# Shaping a minibinder against a Bacteroidales recombinase

The target, a recombinase from Bacteroidales: MWWNRQKKTSPTTPRGRKIARLDRIFSQYIRRRDCGFAYGFCISCGRVIYYNKCDAGHYINRRHMATRYDEMNVNAQCIQCNRFTEGNIQGYRLGLIEKVGEKNVEMLEIKRFNSCKLTDAELDILIDLFKKKLETLEKNQVFLQ

The starting design, a 74-residue minibinder: MPASPESLARLPRRIARLARRQRREGPRNSAVRIEYYRQLIEIARELPAFGMPERQARFDARRARRRLERERAR

Backbone model:
């Protein structure tokens, strides 16, 4: 049967709406962290990307809650790599090794197997955390001439 | 060095021109690939003025420099 065992976190439930909000805030934070208000570089292939035309791409698939909001696991990624080459996993791994070191990448790869069930209170904490991080990045913008 | 308004306004055209040349000529012309990575280093160094955190900019510049060095060694 085509029945897919999705998480009960559908956007039509209160919990689902909270997860959708967290996902949106986290994606905005990642794109600002990696691209500021202009351009950054794709973690996988290294091409220049525009902050408003890229994805917050997950190295370990976003279905794994243990790593879904791990800042090391998510980086700005071009549309081509993320959507058309299955995330360019090999390029992503090489880029991550250059960014955070192989030991950290290996720890991340193991972390996906951890049990992780976020409570509503933990989701609220994450929302507040990434809202504050995003605000800090936006306050630190200087375009003065 | 702080970015000027003129520098920011020219970034999209500069990037598009670099990307097109690299795509079209890069595969067969090492001088084009070398110039591409040299320009990526410059762009990465300019981006903190537009809100990219310094740590991220240093990573991007370091990666582009490594790729430039690899091209020069070919």
């Amino acid at each position: 049967m085509w029945w897919n065992r999705q998480k009960k976190t559908s956007p039509t439930t209160p919990r689902g709406r909270k997860i959708a909000r967290l996902d949106r805030i986290f994606s905005q934070y990642i794109r600002r962290r990696d691209c500021g208000f202009a351009y950054g570089f794709c973690i996988s292939c290294g091409r220049v990307i525009y902050y408003n035309k890229c994805d917050a791409g997950h190295y370990i698939n976003r279905r794994h809650m243990a790593t879904r909001y791990d800042e090391m696991n998510v980086n700005a990624q071009c549309i081509q790599c993320n959507r058309f080459t299955e995330g360019n996993i090999q390029g992503y791994r090489l880029g991550l090794i250059e960014k955070v070191g192989e030991k950290n990448v290996e720890m991340l790869e193991i972390k996906r197997f951890n049990s992780c069930k976020l409570t509503d209170a933990e989701l609220d904490i994450l929302i507040d955390l990434f809202k504050k991080k995003l605000e800090t990045l936006e306050k630190n913008q200087v375009f003065l001439q | 060095m702080p970015a000027s308004p003129e520098s920011l306004a020219r970034l999209p055209r500069r990037i598009a021109r670099l990307a097109r040349r690299q795509r079209r000529e890069g595969p067969r012309n090492s001088a084009v690939r070398i110039e591409y990575y040299r320009q990526l280093i410059e762009i990465a160094r300019e981006l903190p003025a537009f809100g990219m955190p310094e740590r991220q900019a240093r990573f991007d510049a370091r990666r582009a420099r490594r790729r430039l060095e690899r091209e020069r060694a070919r």

The site centers on the target's strand residues Y39, F41 and V48, flanked by loops carrying F37 and I43 and helices carrying R33, D34, E98 and K99. All structures and binding outcomes here are computed predictions, not laboratory observations. Each mutant changes the binder and is compared with the working design, the best so far.

## 1. P53E and R67I

Is predicted binding lower or higher after P53E and R67I? Much lower. The binder's loop P53 rests against target R33, and its helix 3 R67 hydrogen-bonds to the backbone of target C45. Isoleucine's side chain cannot make that bond, but the mutant has no reliable pose to examine.

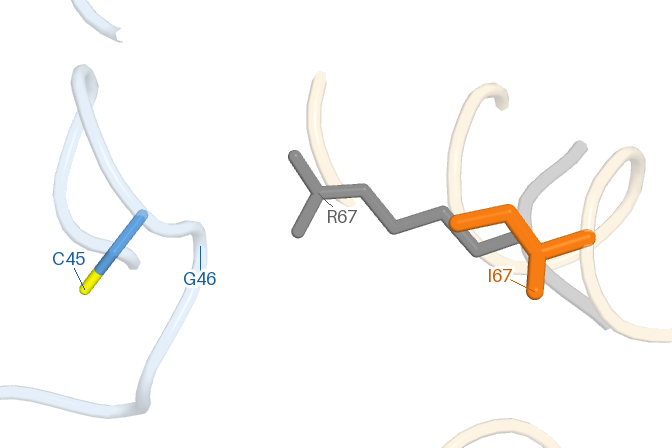
R67I overlaid on the earlier pose, with the old side chain gray, the new one orange, and target C45 and G46 blue. Dashes in these pictures mark polar contacts in a single prediction; the text follows the consensus of the predictions, so the two can differ.

## 2. P53T and R66L

Would P53T and R66L help or hurt the interaction? They are predicted to hurt badly. T53 gives up proline's packing against target R33, and L66 loses the salt bridge to target E98. Binder R63, R67 and R70 pair with E98 instead, but binder F50 and Q56 lose their hydrogen bonds.

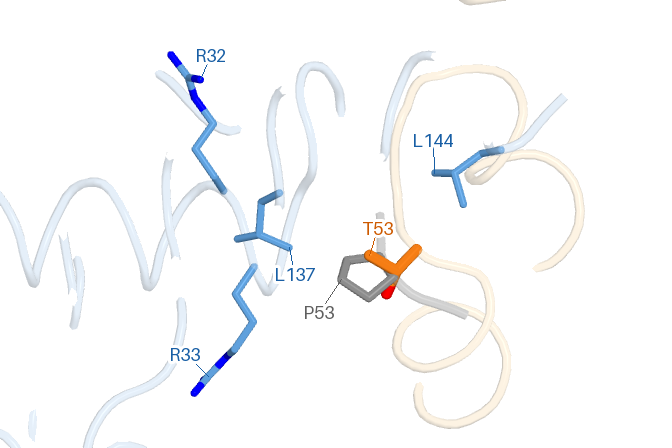
P53T with target R32, R33, L137 and L144.

## 3. P12Y and F50D

Would P12Y and F50D hurt how this binder sticks? Yes, a large loss is predicted. In a different pose, Y12 leaves target Y39 for F37, N140 and Q141. Binder F50 lies against target A38 and F143 and bonds backbone to backbone with F37, whereas D50 holds no lasting contact. A charge may suit this nonpolar patch poorly.

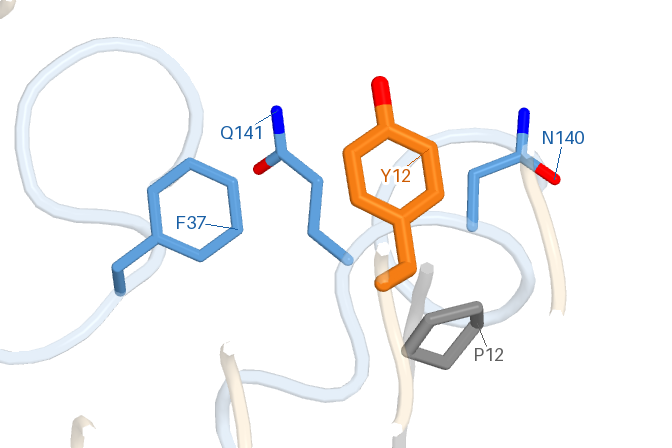
P12Y in the new pose, with target F37, N140 and Q141.

## 4. A3R and P12S

Is binding lost with A3R and P12S? Yes, predicted binding declines. Position 3 only grazes the target either way, while S12 in helix 1 loses proline's contact with target Y39. The pose shifts, parting binder I15 from target V48 and binder A44 from target F41.

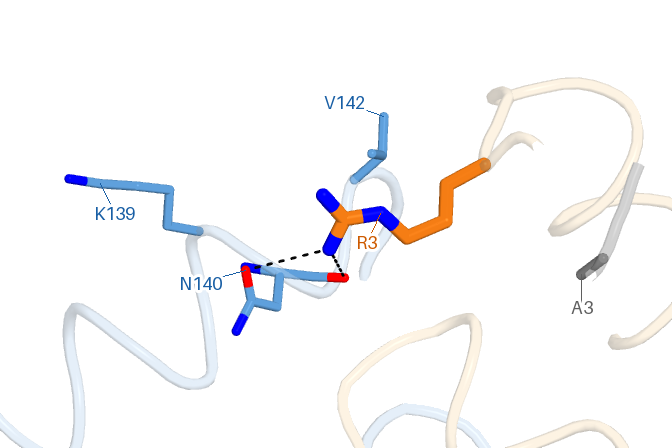
A3R in the new pose, with target K139, N140 and V142.

## 5. L47A and F59E

Is modelled binding lower or higher after L47A and F59E? Far lower, with no dependable pose. Binder L47 meets target Y39, and binder F59 covers target I43, E98 and K99. Alanine probably leaves a gap, while glutamate may be repelled by E98.

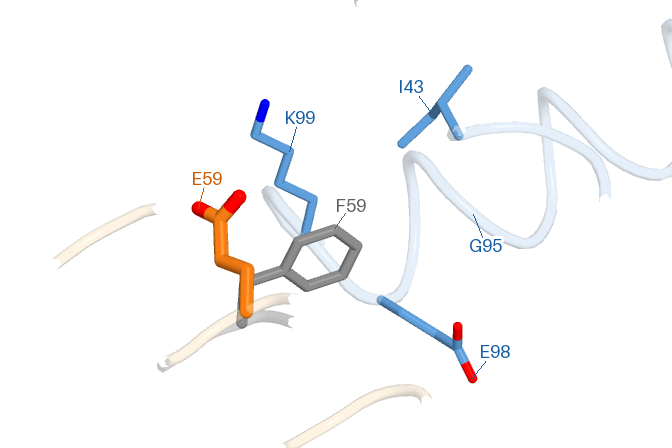
F59E overlaid on the earlier pose, with target I43, G95, E98 and K99.

## 6. L8S, R63H and R66E

Would L8S, R63H and R66E help or hurt? They should hurt greatly. In a shifted pose, H63 meets target F41 and G46 and bonds to E98, but lacks arginine's bonds to the backbone of target C42 and I43. E66 loses the E98 salt bridge, as expected of like charges, and S8 loses a faint contact with target F143.

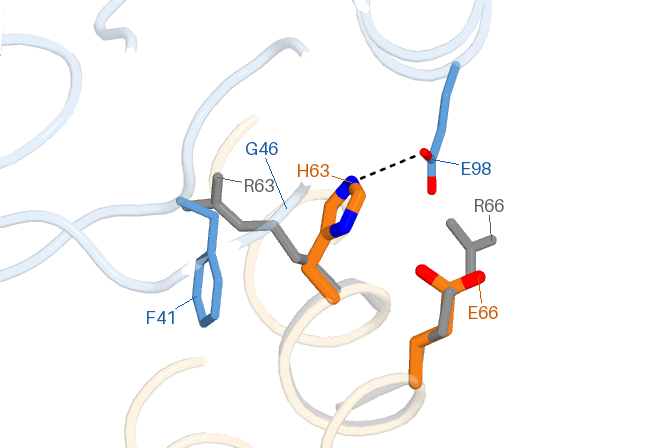
R63H and R66E in the new pose, with target F41, G46 and E98.

## 7. P12Y, I15M and G51S

Would P12Y, I15M and G51S weaken the binder's hold? Yes, sharply, in the prediction. Binder P12 and I15 share target Y39, I15 also reaches target V48, and binder G51's backbone bonds to target Q141. The mutant sits differently and keeps none of these contacts, with M15 merely brushing target L144.

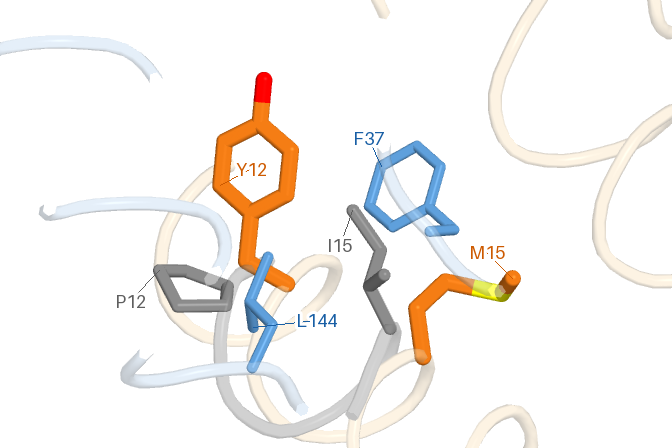
I15M and P12Y in the new pose, with target F37 and L144.

## 8. P53Y and F59D

Is binding lost with P53Y and F59D? Yes, computed binding falls steeply, and no clear pose emerges. Tyrosine replaces the rigid proline beside target R33, perhaps loosening the binder's loop. Aspartate would put a negative charge where F59's ring meets target I43 and E98.

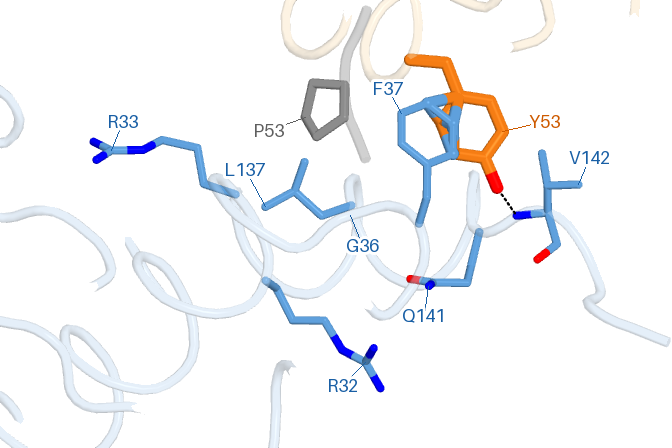
P53Y with target residues including R33, F37 and L137.

## 9. F50N and F59Y

Is expected binding lower or higher after F50N and F59Y? Much lower, and the placement is uncertain. Asparagine removes the ring lying against target A38 and F143. Tyrosine keeps the ring near target I43 but adds a hydroxyl that may not fit. Either could be responsible.

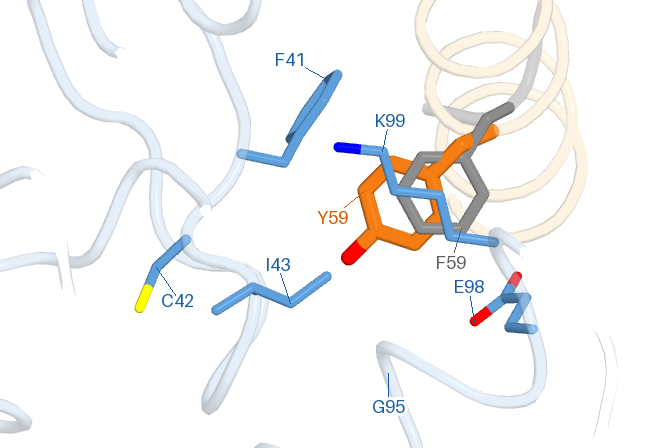
F59Y with target residues including I43, E98 and K99.

## 10. S4Y, Q56R and R67V

Would S4Y, Q56R and R67V help or hurt? They are predicted to hurt severely, leaving no trustworthy pose. Binder S4 has no stable contact to lose, but Q56 hydrogen-bonds to target K99, which might repel an arginine. Valine cannot reproduce R67's bond to target C45.

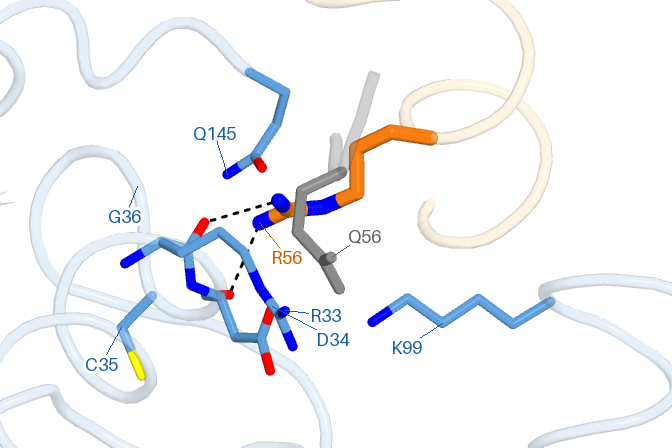
Q56R with target residues including D34 and K99.

## 11. M52Y and Q56W

Would M52Y and Q56W hurt how the binder sticks? Yes, a large drop is expected. Binder M52 and Q56 sit against target C35 and D34, respectively. Two bulky rings may crowd this spot, though the mutant's position is too uncertain to tell.

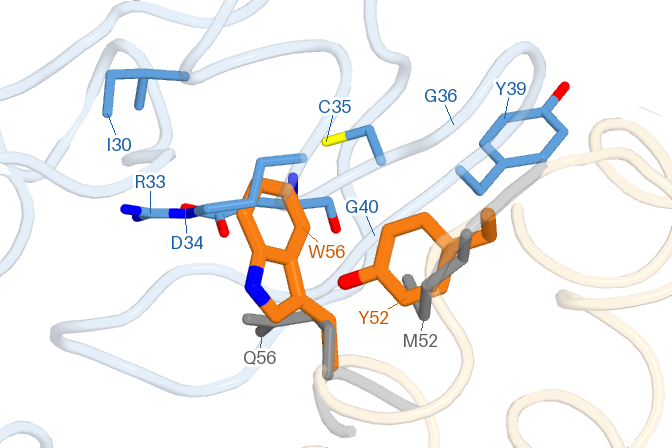
M52Y and Q56W overlaid on the earlier pose, with target R33, D34 and C35.

## 12. P12L and R66Y

Is binding lost with P12L and R66Y? Yes, modelled binding drops heavily, without a settled pose. Tyrosine lacks the charge for R66's salt bridge to target E98, and leucine may fit target Y39 less neatly than compact proline.

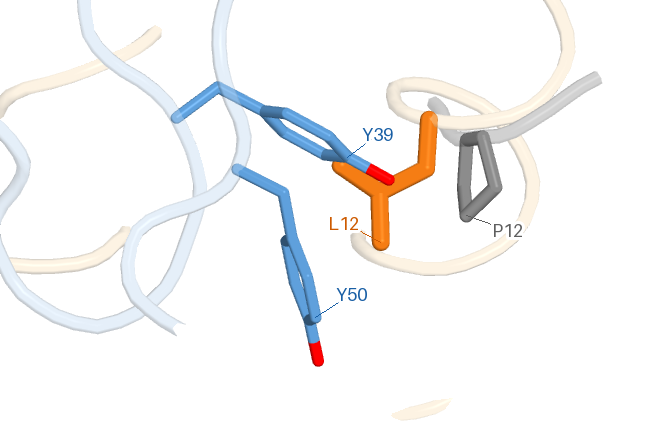
P12L overlaid on the earlier pose, with target Y39 and Y50.

## 13. Y36H, M52L and R67D

Is predicted binding lower or higher after Y36H, M52L and R67D? Far lower, with the pose unresolved. Beforehand, binder Y36 skims target R47, and binder M52 contacts target C35. Aspartate cannot donate R67's hydrogen bond to the C45 backbone, a plausible cause that this mutant does not isolate.

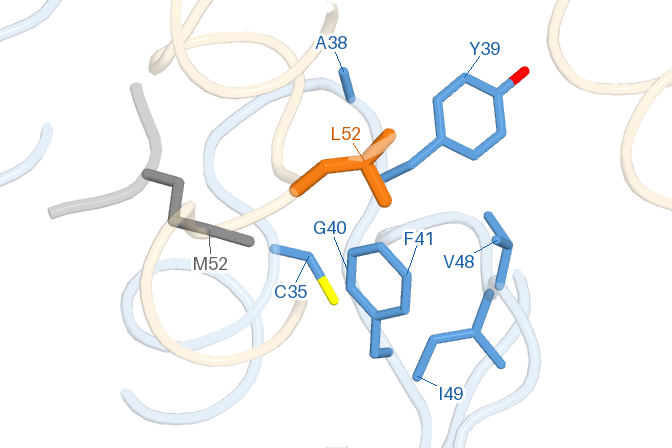
M52L overlaid on the earlier pose, with target C35, Y39 and F41.

## 14. L8W and M52L

Would L8W and M52L help or hurt? They are predicted to help greatly. Where L8 only grazes target F143, W8 lies against target F37 and A38. L52 keeps methionine's contact with target C35 and adds D34. Broader packing probably explains the gain, though neither change can claim it alone. Both enter the working design.

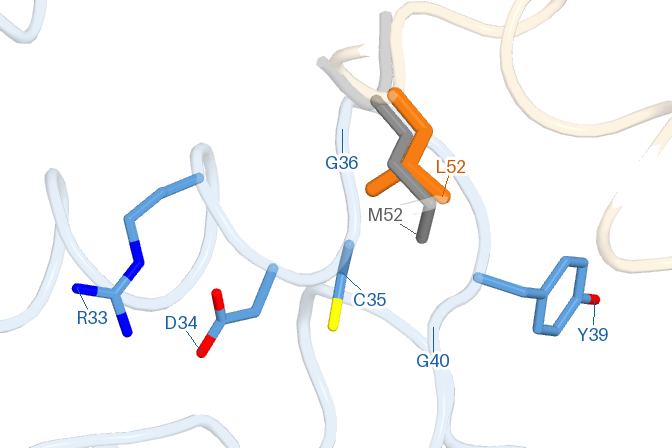
M52L with target residues including D34 and C35.

## 15. P2V, L40E and R66A

Would P2V, L40E and R66A hurt the binder's grip? Yes, badly, by prediction, and no credible pose remains. In the working design, P2 touches target V142, L40 covers target F41, and R66 pairs with target E98. Burying glutamate against F41 is likely costly, and alanine cannot form a salt bridge.

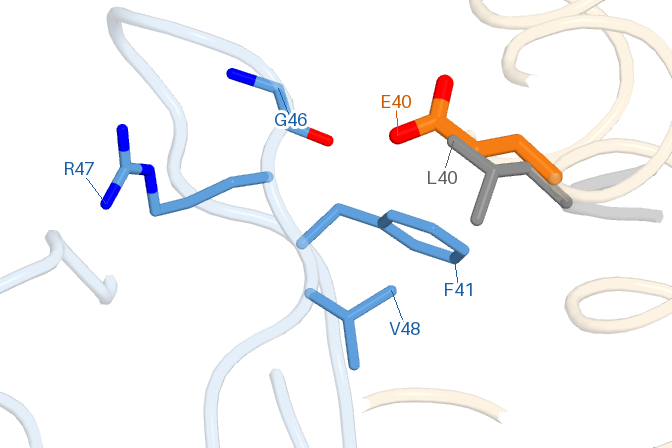
L40E with target F41, G46, R47 and V48.

## 16. W8M, P53W and F59Y

Is binding lost with W8M, P53W and F59Y? Yes, predicted binding plunges. The changes replace the binder residues meeting target F37 and A38, target R33, and target I43, E98 and K99. With no reliable pose, the contacts cannot say which matters most.

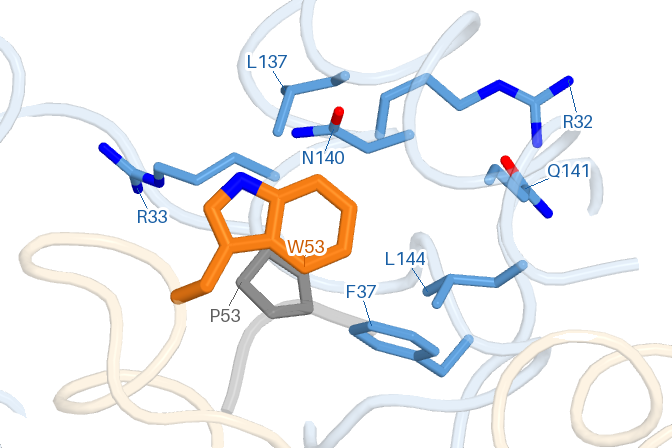
P53W with target residues including R33, F37 and L137.

## 17. F50Y and L52M

Is computed binding lower or higher after F50Y and L52M? Much lower. Y50 stays against target A38 but loses the backbone bond to target F37. M52 only brushes target D34 and C35, where leucine sits snugly, suggesting that this stretch of the binder loosens.

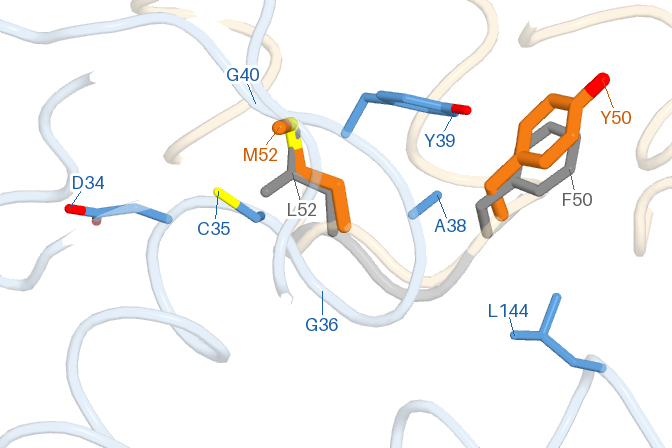
L52M and F50Y with target residues including D34, C35 and A38.

## 18. P12D, L40V and F50Y

Would P12D, L40V and F50Y help or hurt? They are predicted to help, and all three join the working design. D12 stays against target Y39 and adds a hydrogen bond to it, V40 still covers target F41, and Y50 keeps the backbone bond to target F37. Binder Y36 gains bonds to the backbone of target G46 and V48, binder W8 trades target F37 for Y39, and binder L11 and A44 lose contacts.

No single change can be credited. Still, tyrosine's fit at position 50 here suggests that L52M drives the previous mutant's loss.

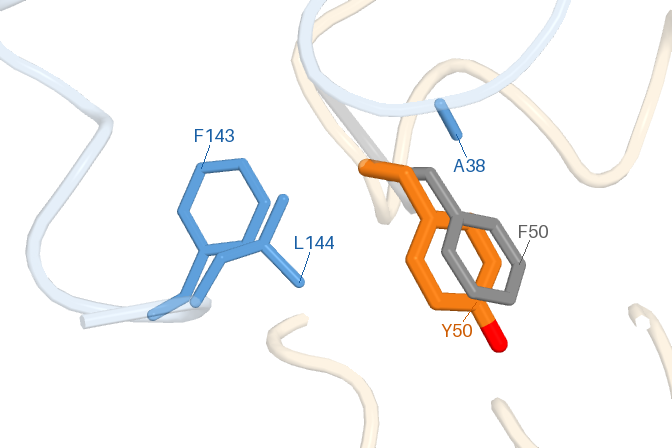
F50Y with target A38, F143 and L144.

## What does this target want from a binder?

The best design carries L8W, P12D, L40V, F50Y and M52L. Its interface is confidently modelled, and it is predicted to bind far better than the start.

Its sequence: MPASPESWARLDRRIARLARRQRREGPRNSAVRIEYYRQVIEIARELPAYGLPERQARFDARRARRRLERERAR

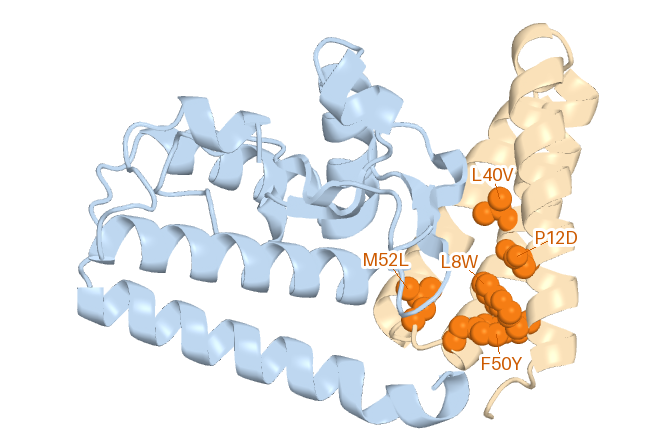
The final complex, with the target pale blue, the binder pale orange and the changed side chains as orange spheres.

The predictions favor nonpolar cover for target A38, Y39, F41 and V48, supplied by binder W8, I15, V40 and L47, with hydrogen bonds from binder D12 and Y36 alongside. Around the binder's loop, they favor an aromatic ring at 50 with its backbone bonded to target F37, leucine at 52 against target D34 and C35, and proline at 53 against target R33.

On helix 3, they favor keeping Q56 to bond with target K99, F59 to cover target I43, and R63 and R67 to reach the target's backbone. Every mutant replacing binder R66 also fares poorly, although its salt bridge is absent from the final contacts.

The predictions argue against acidic side chains at binder positions 40, 50, 59, 66 and 67, and bulky rings at 52, 53 and 56. Because every mutant combines changes, these preferences for individual positions remain inferences.